User: The target is a calcineurin-like phosphoesterase domain-containing protein from unclassified Caudoviricetes: MSRLFFTGCTHFGHANIIKLANRPFADIKQMDEALTDYWNETVRPSDRVYHLGDFAWWKKDPMPYLDRLNGEIILLRGNHDPDNWGEVYCEIKRYKRLWCMMHYPIEEWNGWFRGAAHVHCHTHKKQLVSAERRFNVGVDATAFRPINIDELEALI

The starting design is an 86-residue minibinder: QDSLASEIRRRFGGGRLSSAVLLIRAYDYLMKHGIEAIISFEGNTATIVADKNDRDTRFAVEAVAAEIRRVFPNVTVEIRYLGEDQ

Here is the predicted structure of the unmutated complex.
């Protein structure tokens, strides 16, 4: 069975994100290599990854970055992504739980009273748990690597 | 025309996604003006961190802050500029 990961806000090629999000990289080259290495050390080619948006700096061609990354990558769209990049919203079921995905954190989501979880990024905060059953999976909160859904389920 | 915000509104209704729609519009506004910033909510505080501290950046960031205060009157908006005046 394929493993399932979440990530987001990688901001490949975005030099100013280092300062803005206080990322521990000296420059864009170091950041892009680290993000790529951590992803590929975590994700295998047979794994599935939902990237929740803001993949690369909007002035950069994202395809060279995307081509280097392991896994079946399902793209959601944030502000820095092209208009036809990916989905605005996704739902999946795992652990008999609905997982509601959007780039932005939302306050209410489908299936809340049945124990549904929400996964987002956008905020660049360091805290993984952003509210009850709501998780910030941006790389700034996940040691700059994709996070396995099993780890999130364990926190519920 | 904010196609991402419109899609979210269409799918979820405006009320329960008010903060997300506001964030999309704020980022689109800042990007249109060439201004890089991070906007986040934590508790009753919204934080705006901007990469520069020049007149155009301050004007745009204050416009975003005003809109946040208008939509969420009980939210405190904190602004931080990372750059020195150029």
């Amino acid at each position: 069975m394929s493993r399932l990961f979440f990530t987001g806000c990688t901001h490949f090629g975005h030099a100013n994100i280092i300062k803005l999000a206080n990322r521990p990289f000296a420059d864009i080259k170091q950041m892009d290599e680290a993000l790529t290495d951590y992803w590929n050390e975590t994700v295998r080619p047979s794994d599935r990854v939902y990237h929740l948006g803001d993949f690369a700096w909007w002035k950069k061609d994202p395809m060279p970055y995307l081509d280097r990354l392991n896994g079946e990558i399902i793209l959601l769209r944030g502000n820095h992504d092209p208009d036809n990049w990916g989905e605005v919203y996704c739902e999946i079921k795992r652990y008999k739980r609905l997982w509601c995905m959007m780039h932005y954190p939302i306050e209410e989501w489908n299936g809340w009273f049945r124990g549904a979880a929400h996964v987002h990024c956008h905020t660049h905060k360091k805290q993984l748990v952003s509210a009850e059953r709501r998780f910030n999976v941006g790389v700034d909160a996940t040691a700059f690597r994709p996070i396995n859904i099993d780890e999130l389920e364990a926190l519920i | 025309q904010d196609s991402l915000a419109s899609e979210i509104r269409r799918r979820f209704g405006g009320g329960r996604l008010s903060s997300a729609v506001l964030l999309i519009r704020a980022y689109d506004y800042l990007m249109k003006h060439g201004i890089e910033a991070i906007i986040s909510f934590e508790g009753n505080t919204a934080t705006i961190v901007a990469d520069k501290n020049d007149r155009d950046t301050r004007f745009a960031v204050e416009a975003v802050a005003a809109e946040i205060r208008r939509v969420f009157p009980n939210v405190t908006v904190e602004i931080r500029y990372l750059g020195e005046d150029q």

Where do they meet?

Reply: The binder's first helix lies against target V88, Y89 and M102, and its second against W58, N79, Y104 and H122. Its first strand and nearby loops reach target H14, N16, K19 to A21, W57 and T123 to K125. All structures and binding effects here are computed predictions, not measurements.

User: Taking the start as the reference, rank binder mutation R11→H against it.

Reply: The reference is predicted to bind more strongly. Binder R11, in the first helix, rests against target Y89. With histidine the binder cannot be placed reliably, perhaps because the shorter side chain cannot lie along that ring.

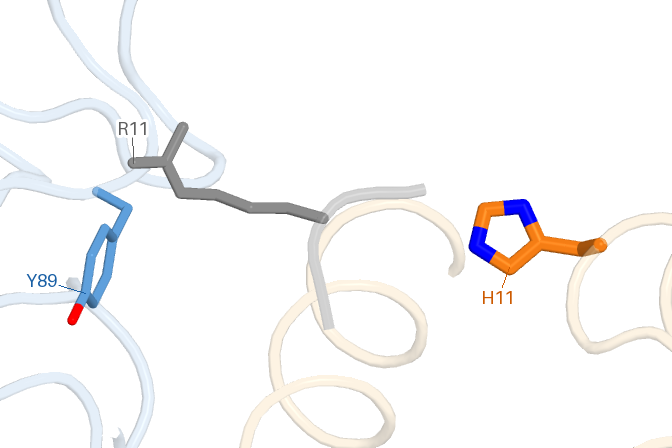
R11→H on the reference pose near target Y89, with the old side chain gray, the new one orange and target residues blue. The close-ups each come from a single predicted structure, whose polar contacts are dashed; a bond that most other predictions lack is treated as absent in the text.

User: Would you expect I8→E to destabilise the complex?

Reply: Yes, the modelled complex is destabilised. Binder I8, in the first helix, touches target V88 and M102, a greasy patch that probably disfavors a charge. Glutamate finds no steady partner, and binder L4 loses target V88 while R11 and F12 lose target Y89.

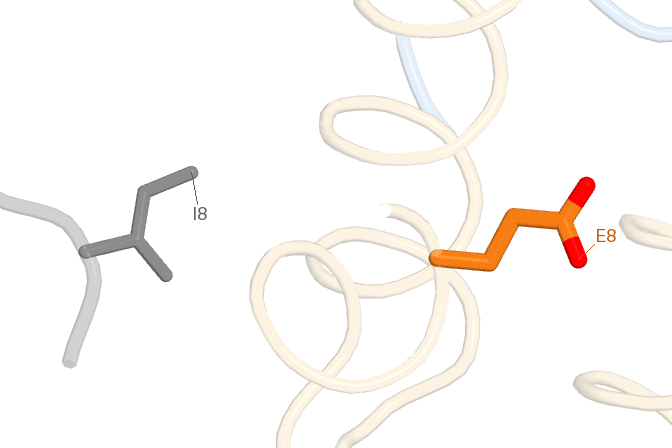
I8→E, with the old binder laid onto the new pose.

User: Does Y27→F/I38→K leave binding better or worse?

Reply: Far worse in the prediction, with no reliable placement. In the reference, second-helix Y27 meets target N79 and H122, and first-strand I38 meets target L20, A21 and H124. Removing a hydroxyl or putting charge against a largely nonpolar patch could each hurt, but this design cannot separate them.

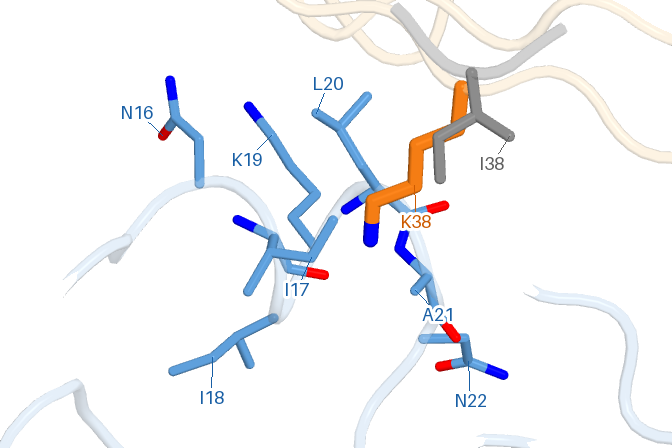
I38→K on the reference pose, beside target N16 through N22.

User: Is the I38→V design going to bind worse?

Reply: Yes, it is predicted to. Valine keeps target H124 but loses L20 and A21, suggesting that isoleucine's extra carbon provides useful reach toward that helix.

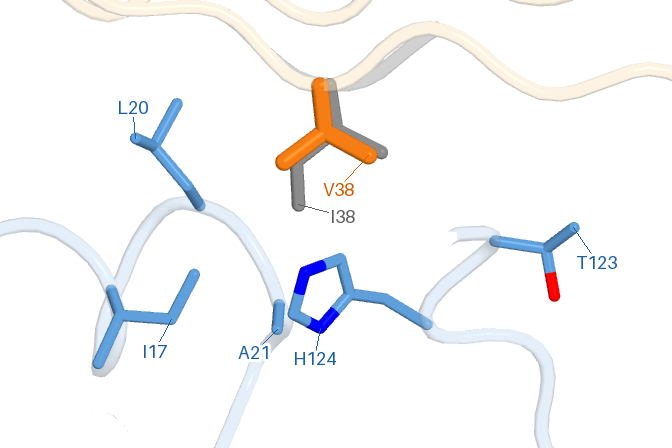
I38→V among target I17, L20, A21, T123 and H124.

User: Which binds more strongly, E36→D/D51→A or the reference?

Reply: The variant is predicted stronger and becomes the reference. Both positions are in binder loops. D36 keeps the hydrogen bonds to target H14 and N16 and the contact with W57, and now also nestles against H14. A51 gives up hydrogen bonds to target N16 and K19 but sits against N16 and L20.

Binder V49 gains target L20, while binder L23, I38 and S40 lose target Y104, A21 and T123, respectively. Smaller side chains may let the loops settle closer, though neither mutation can be credited alone.

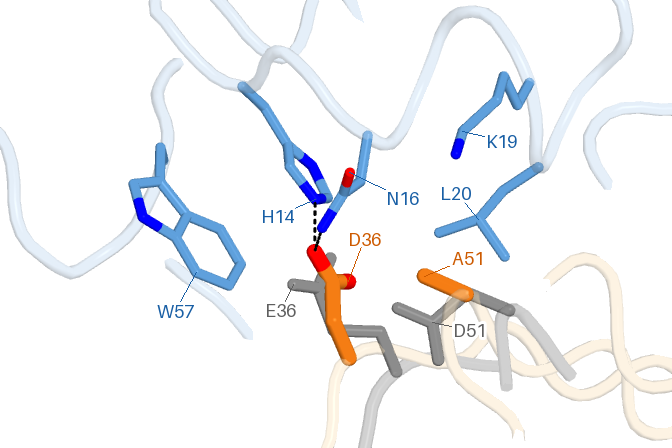
E36→D/D51→A with target H14, N16, K19, L20 and W57.

User: Should D36→R/A51→H destabilise the complex?

Reply: Yes, a large destabilisation is predicted, and the binder has no dependable pose. Both side chains grow, plausibly crowding the area around target N16, and arginine cannot accept hydrogen bonds as aspartate does. Either mutation could be responsible.

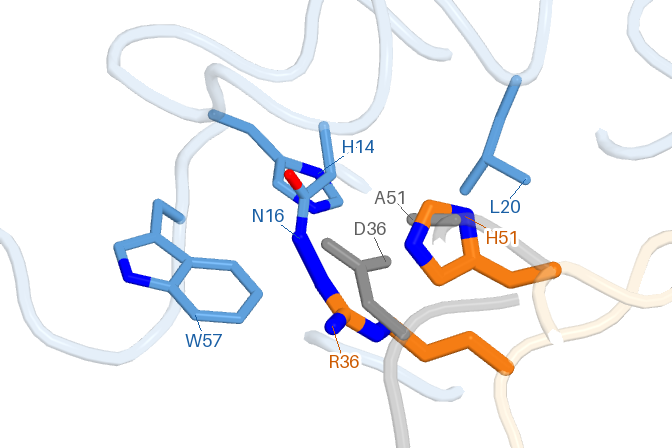
D36→R/A51→H with target H14, N16, L20 and W57.

User: Tell me whether E7→W/Y27→H binds better or worse.

Reply: Far worse, as modelled. In the first helix, W7 touches target Y89 where E7 touched V88. Binder H27 keeps target N79 and H122 and adds a hydrogen bond to N79, and binder M31 gains target H80. The pose shifts, however, so these new contacts may come with a poorer overall fit.

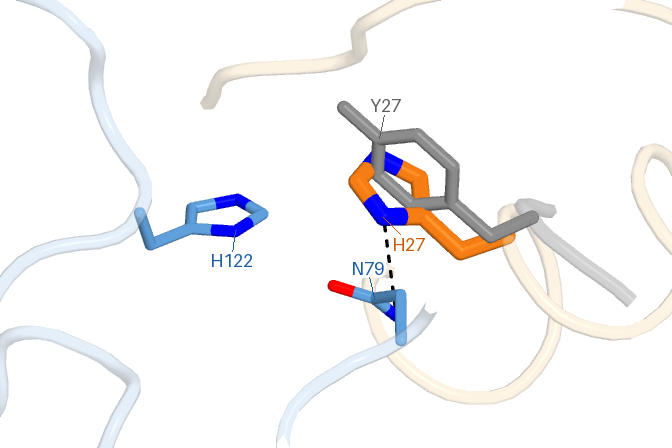
Y27→H beside target N79 and H122.

User: Will L4→R bind worse?

Reply: No, it is predicted to bind better and becomes the reference. First-helix L4 touches target R77, V88 and Y104. Arginine stays against R77 and V88 and hydrogen-bonds to Y104 and the G78 backbone, which apparently outweighs having R77's positive charge nearby. Binder L23, M31 and E42 also gain contact with target Y104, H80 and K125, respectively.

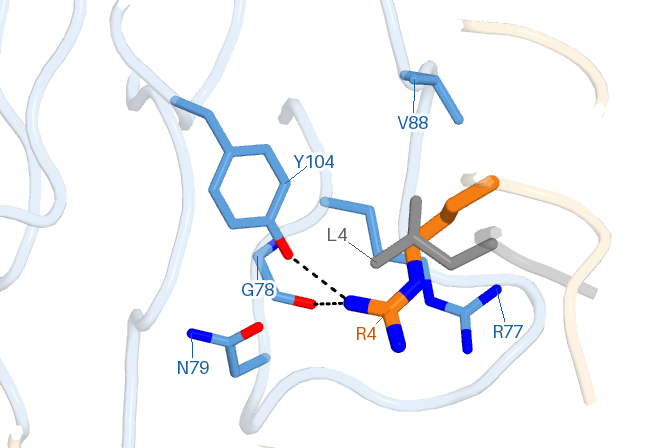
L4→R among target R77, G78, N79, V88 and Y104.

User: How does S40→D rank against the reference?

Reply: Their predicted binding is about equal, so serine stays. This first-strand position trades a hydrogen bond to target K125 for a salt bridge. Binder E42 pairs with that lysine from the start, so another acid may add little.

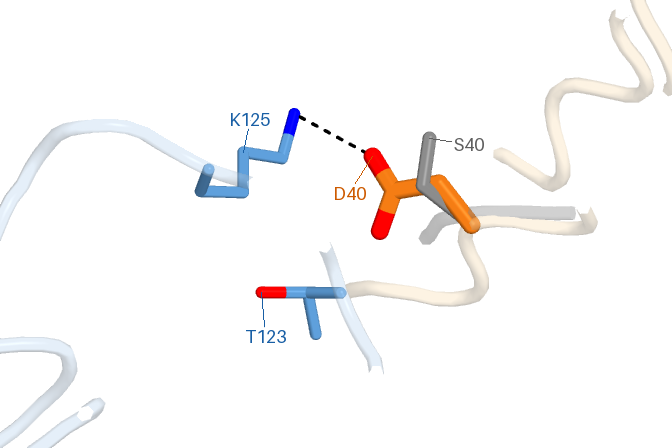
S40→D beside target T123 and K125.

User: Would R11→H destabilise the current complex?

Reply: Yes, severely, according to the prediction. Histidine loses target Y89 and finds no lasting replacement. Binder R4 also loses target R77 and its hydrogen bond to G78, suggesting that R11 helps seat the whole first helix.

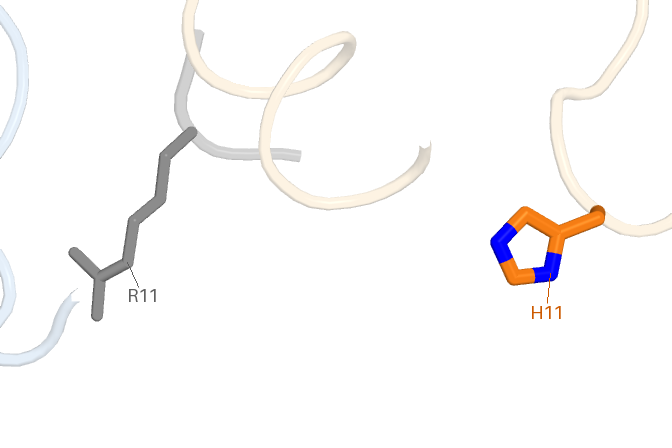
R11→H, with the old binder laid onto the new pose.

User: Is binding better or worse with R16→D/L22→I?

Reply: Neither; computed binding is about the same, and the reference stays. Binder loop position 16 and second-helix position 22 have no steady target contact before or after, which may explain the tolerance. Binder L17 gains target I106 without evident benefit.

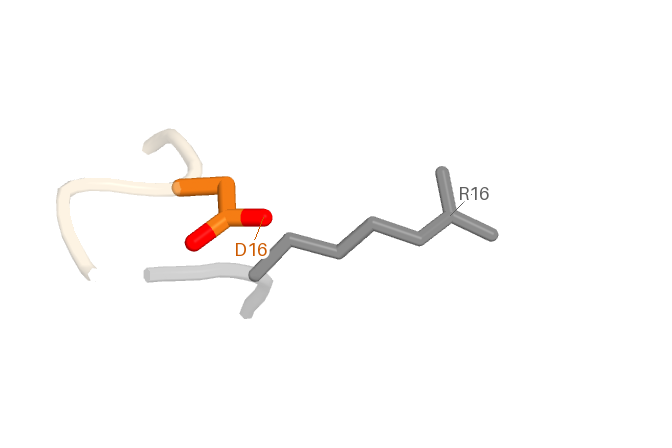
R16→D, with no target residue close enough to draw.

User: Is M31→H going to bind worse?

Reply: Yes, weaker binding is predicted. Second-helix M31 lies against target W58, N79 and H80. Histidine keeps W58 and H80, even hydrogen-bonding to H80, but loses N79. Flexible methionine probably fits this surface better than a rigid polar ring.

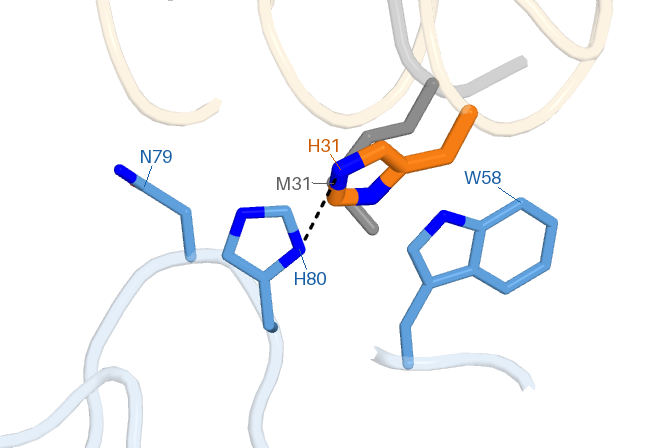
M31→H with target W58, N79 and H80.

User: Rank R16→D alone against the reference.

Reply: They look equivalent in the prediction, so arginine stays. It has no steady partner, and aspartate only grazes target I106, E107 and E108. Binder F12 picks up target W109, to no clear effect.

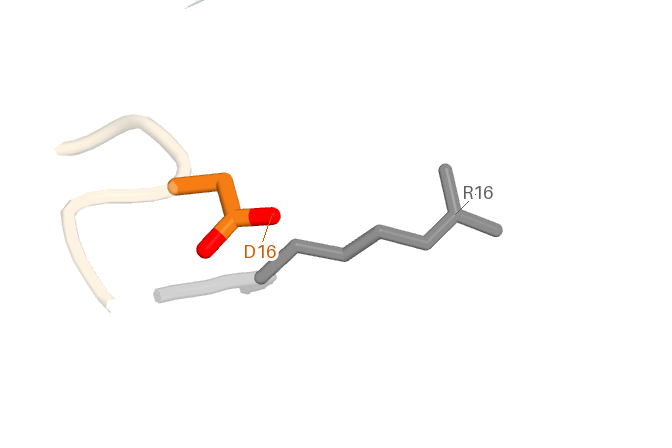
R16→D in close-up.

User: Would you expect R4→W to destabilise the complex?

Reply: Yes, the modelled complex is less stable. Tryptophan touches target R77, G78 and V88 but lacks arginine's hydrogen bonds. Binder I8 also loses target M102, and binder M31 loses target N79. Bulk seems a poor substitute for those polar contacts, even with the charge repulsion removed.

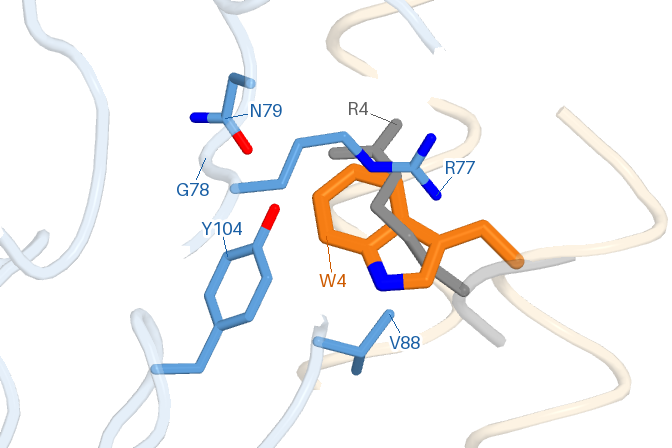
R4→W among target R77, G78, N79, V88 and Y104.

User: Does A5→I leave binding better or worse?

Reply: Better, by prediction, and this design becomes the reference. Neither residue at this first-helix position steadily touches the target, and binder M31 loses target H80, so the contacts do not explain the gain.

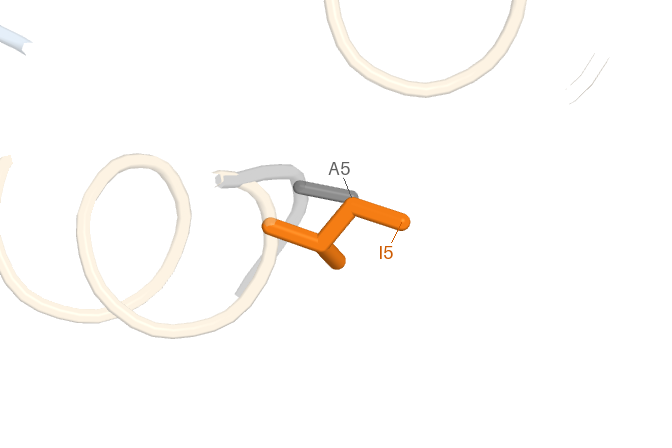
A5→I, with no target residue close enough to draw.

User: Will the L23→E design bind worse?

Reply: Yes, it is expected to. Second-helix L23 rests against target Y104 and H122. Glutamate hydrogen-bonds to H122 but leaves Y104, and binder I8 loses target V88. Binder R4 gains hydrogen bonds to target N79 and Y104, which apparently cannot replace the nonpolar contacts.

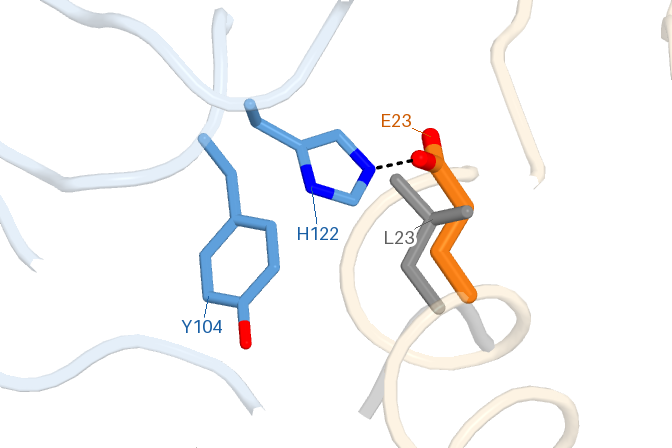
L23→E beside target Y104 and H122.

User: With I5 in place, which is stronger, R16→D or the reference?

Reply: Neither is predicted to be stronger, and the reference stays. Aspartate just brushes target I106, where arginine has no regular contact, and binder E7 comes near the like-charged target E87. Position 16 again looks peripheral.

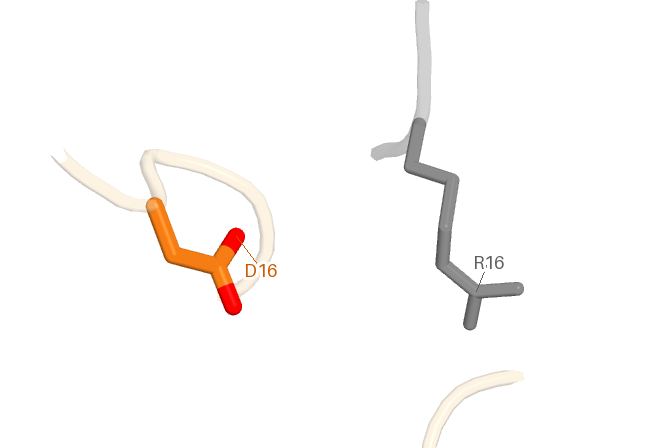
R16→D, with the old binder laid onto the new pose.

User: Would D36→I destabilise the complex?

Reply: Yes, the predicted loss is large, with no trustworthy placement. Binder D36 hydrogen-bonds to target H14 and N16 beside W57, as glutamate also does there. Isoleucine's side chain cannot, so it probably removes a polar anchor.

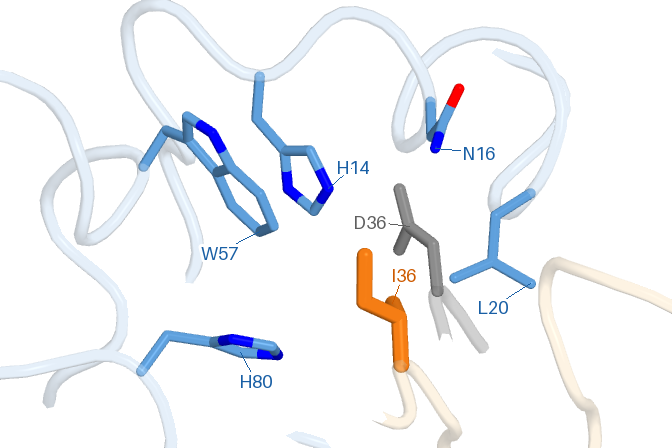
D36→I with target H14, N16, L20, W57 and H80.

User: Which design is best overall?

Reply: The one carrying L4→R/A5→I/E36→D/D51→A. It is predicted to bind far better than the start, and its interface is modelled with confidence.

Its sequence is: QDSRISEIRRRFGGGRLSSAVLLIRAYDYLMKHGIDAIISFEGNTATIVAAKNDRDTRFAVEAVAAEIRRVFPNVTVEIRYLGEDQ

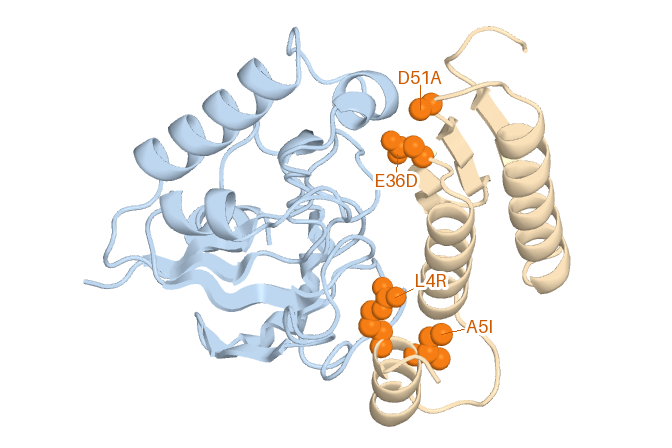
The final complex, with the target pale blue, the binder pale orange and side chains that differ from the start as orange spheres.

User: What does this target want from a binder?

Reply: The predictions favor well-fitted nonpolar contacts flanked by specific polar ones. On the binder's first helix, that means arginine at 4 to reach the target G78 backbone, isoleucine at 8 against target V88, and arginine at 11 along target Y89. Isoleucine at 5 is favored for reasons the contacts leave open.

On the second helix, they favor leucine at 23 against target Y104 and H122, and methionine at 31 against target W58. Binder Y27 is sensible to retain, though it is only ever changed alongside another residue.

In the strand and loops, they favor an acid at 36 for target H14 and N16, best seen as aspartate paired with alanine at 51, and a nonpolar residue at 38 long enough to reach target L20. Aspartate at 16 or 40 makes little difference.

They disfavor acids at 8 and 23, histidine at 11 or 31, tryptophan at 4, valine at 38, isoleucine at 36, and bulky residues at 36 and 51 together. An added hydrogen bond is not expected to strengthen binding here when it costs a well-fitted contact.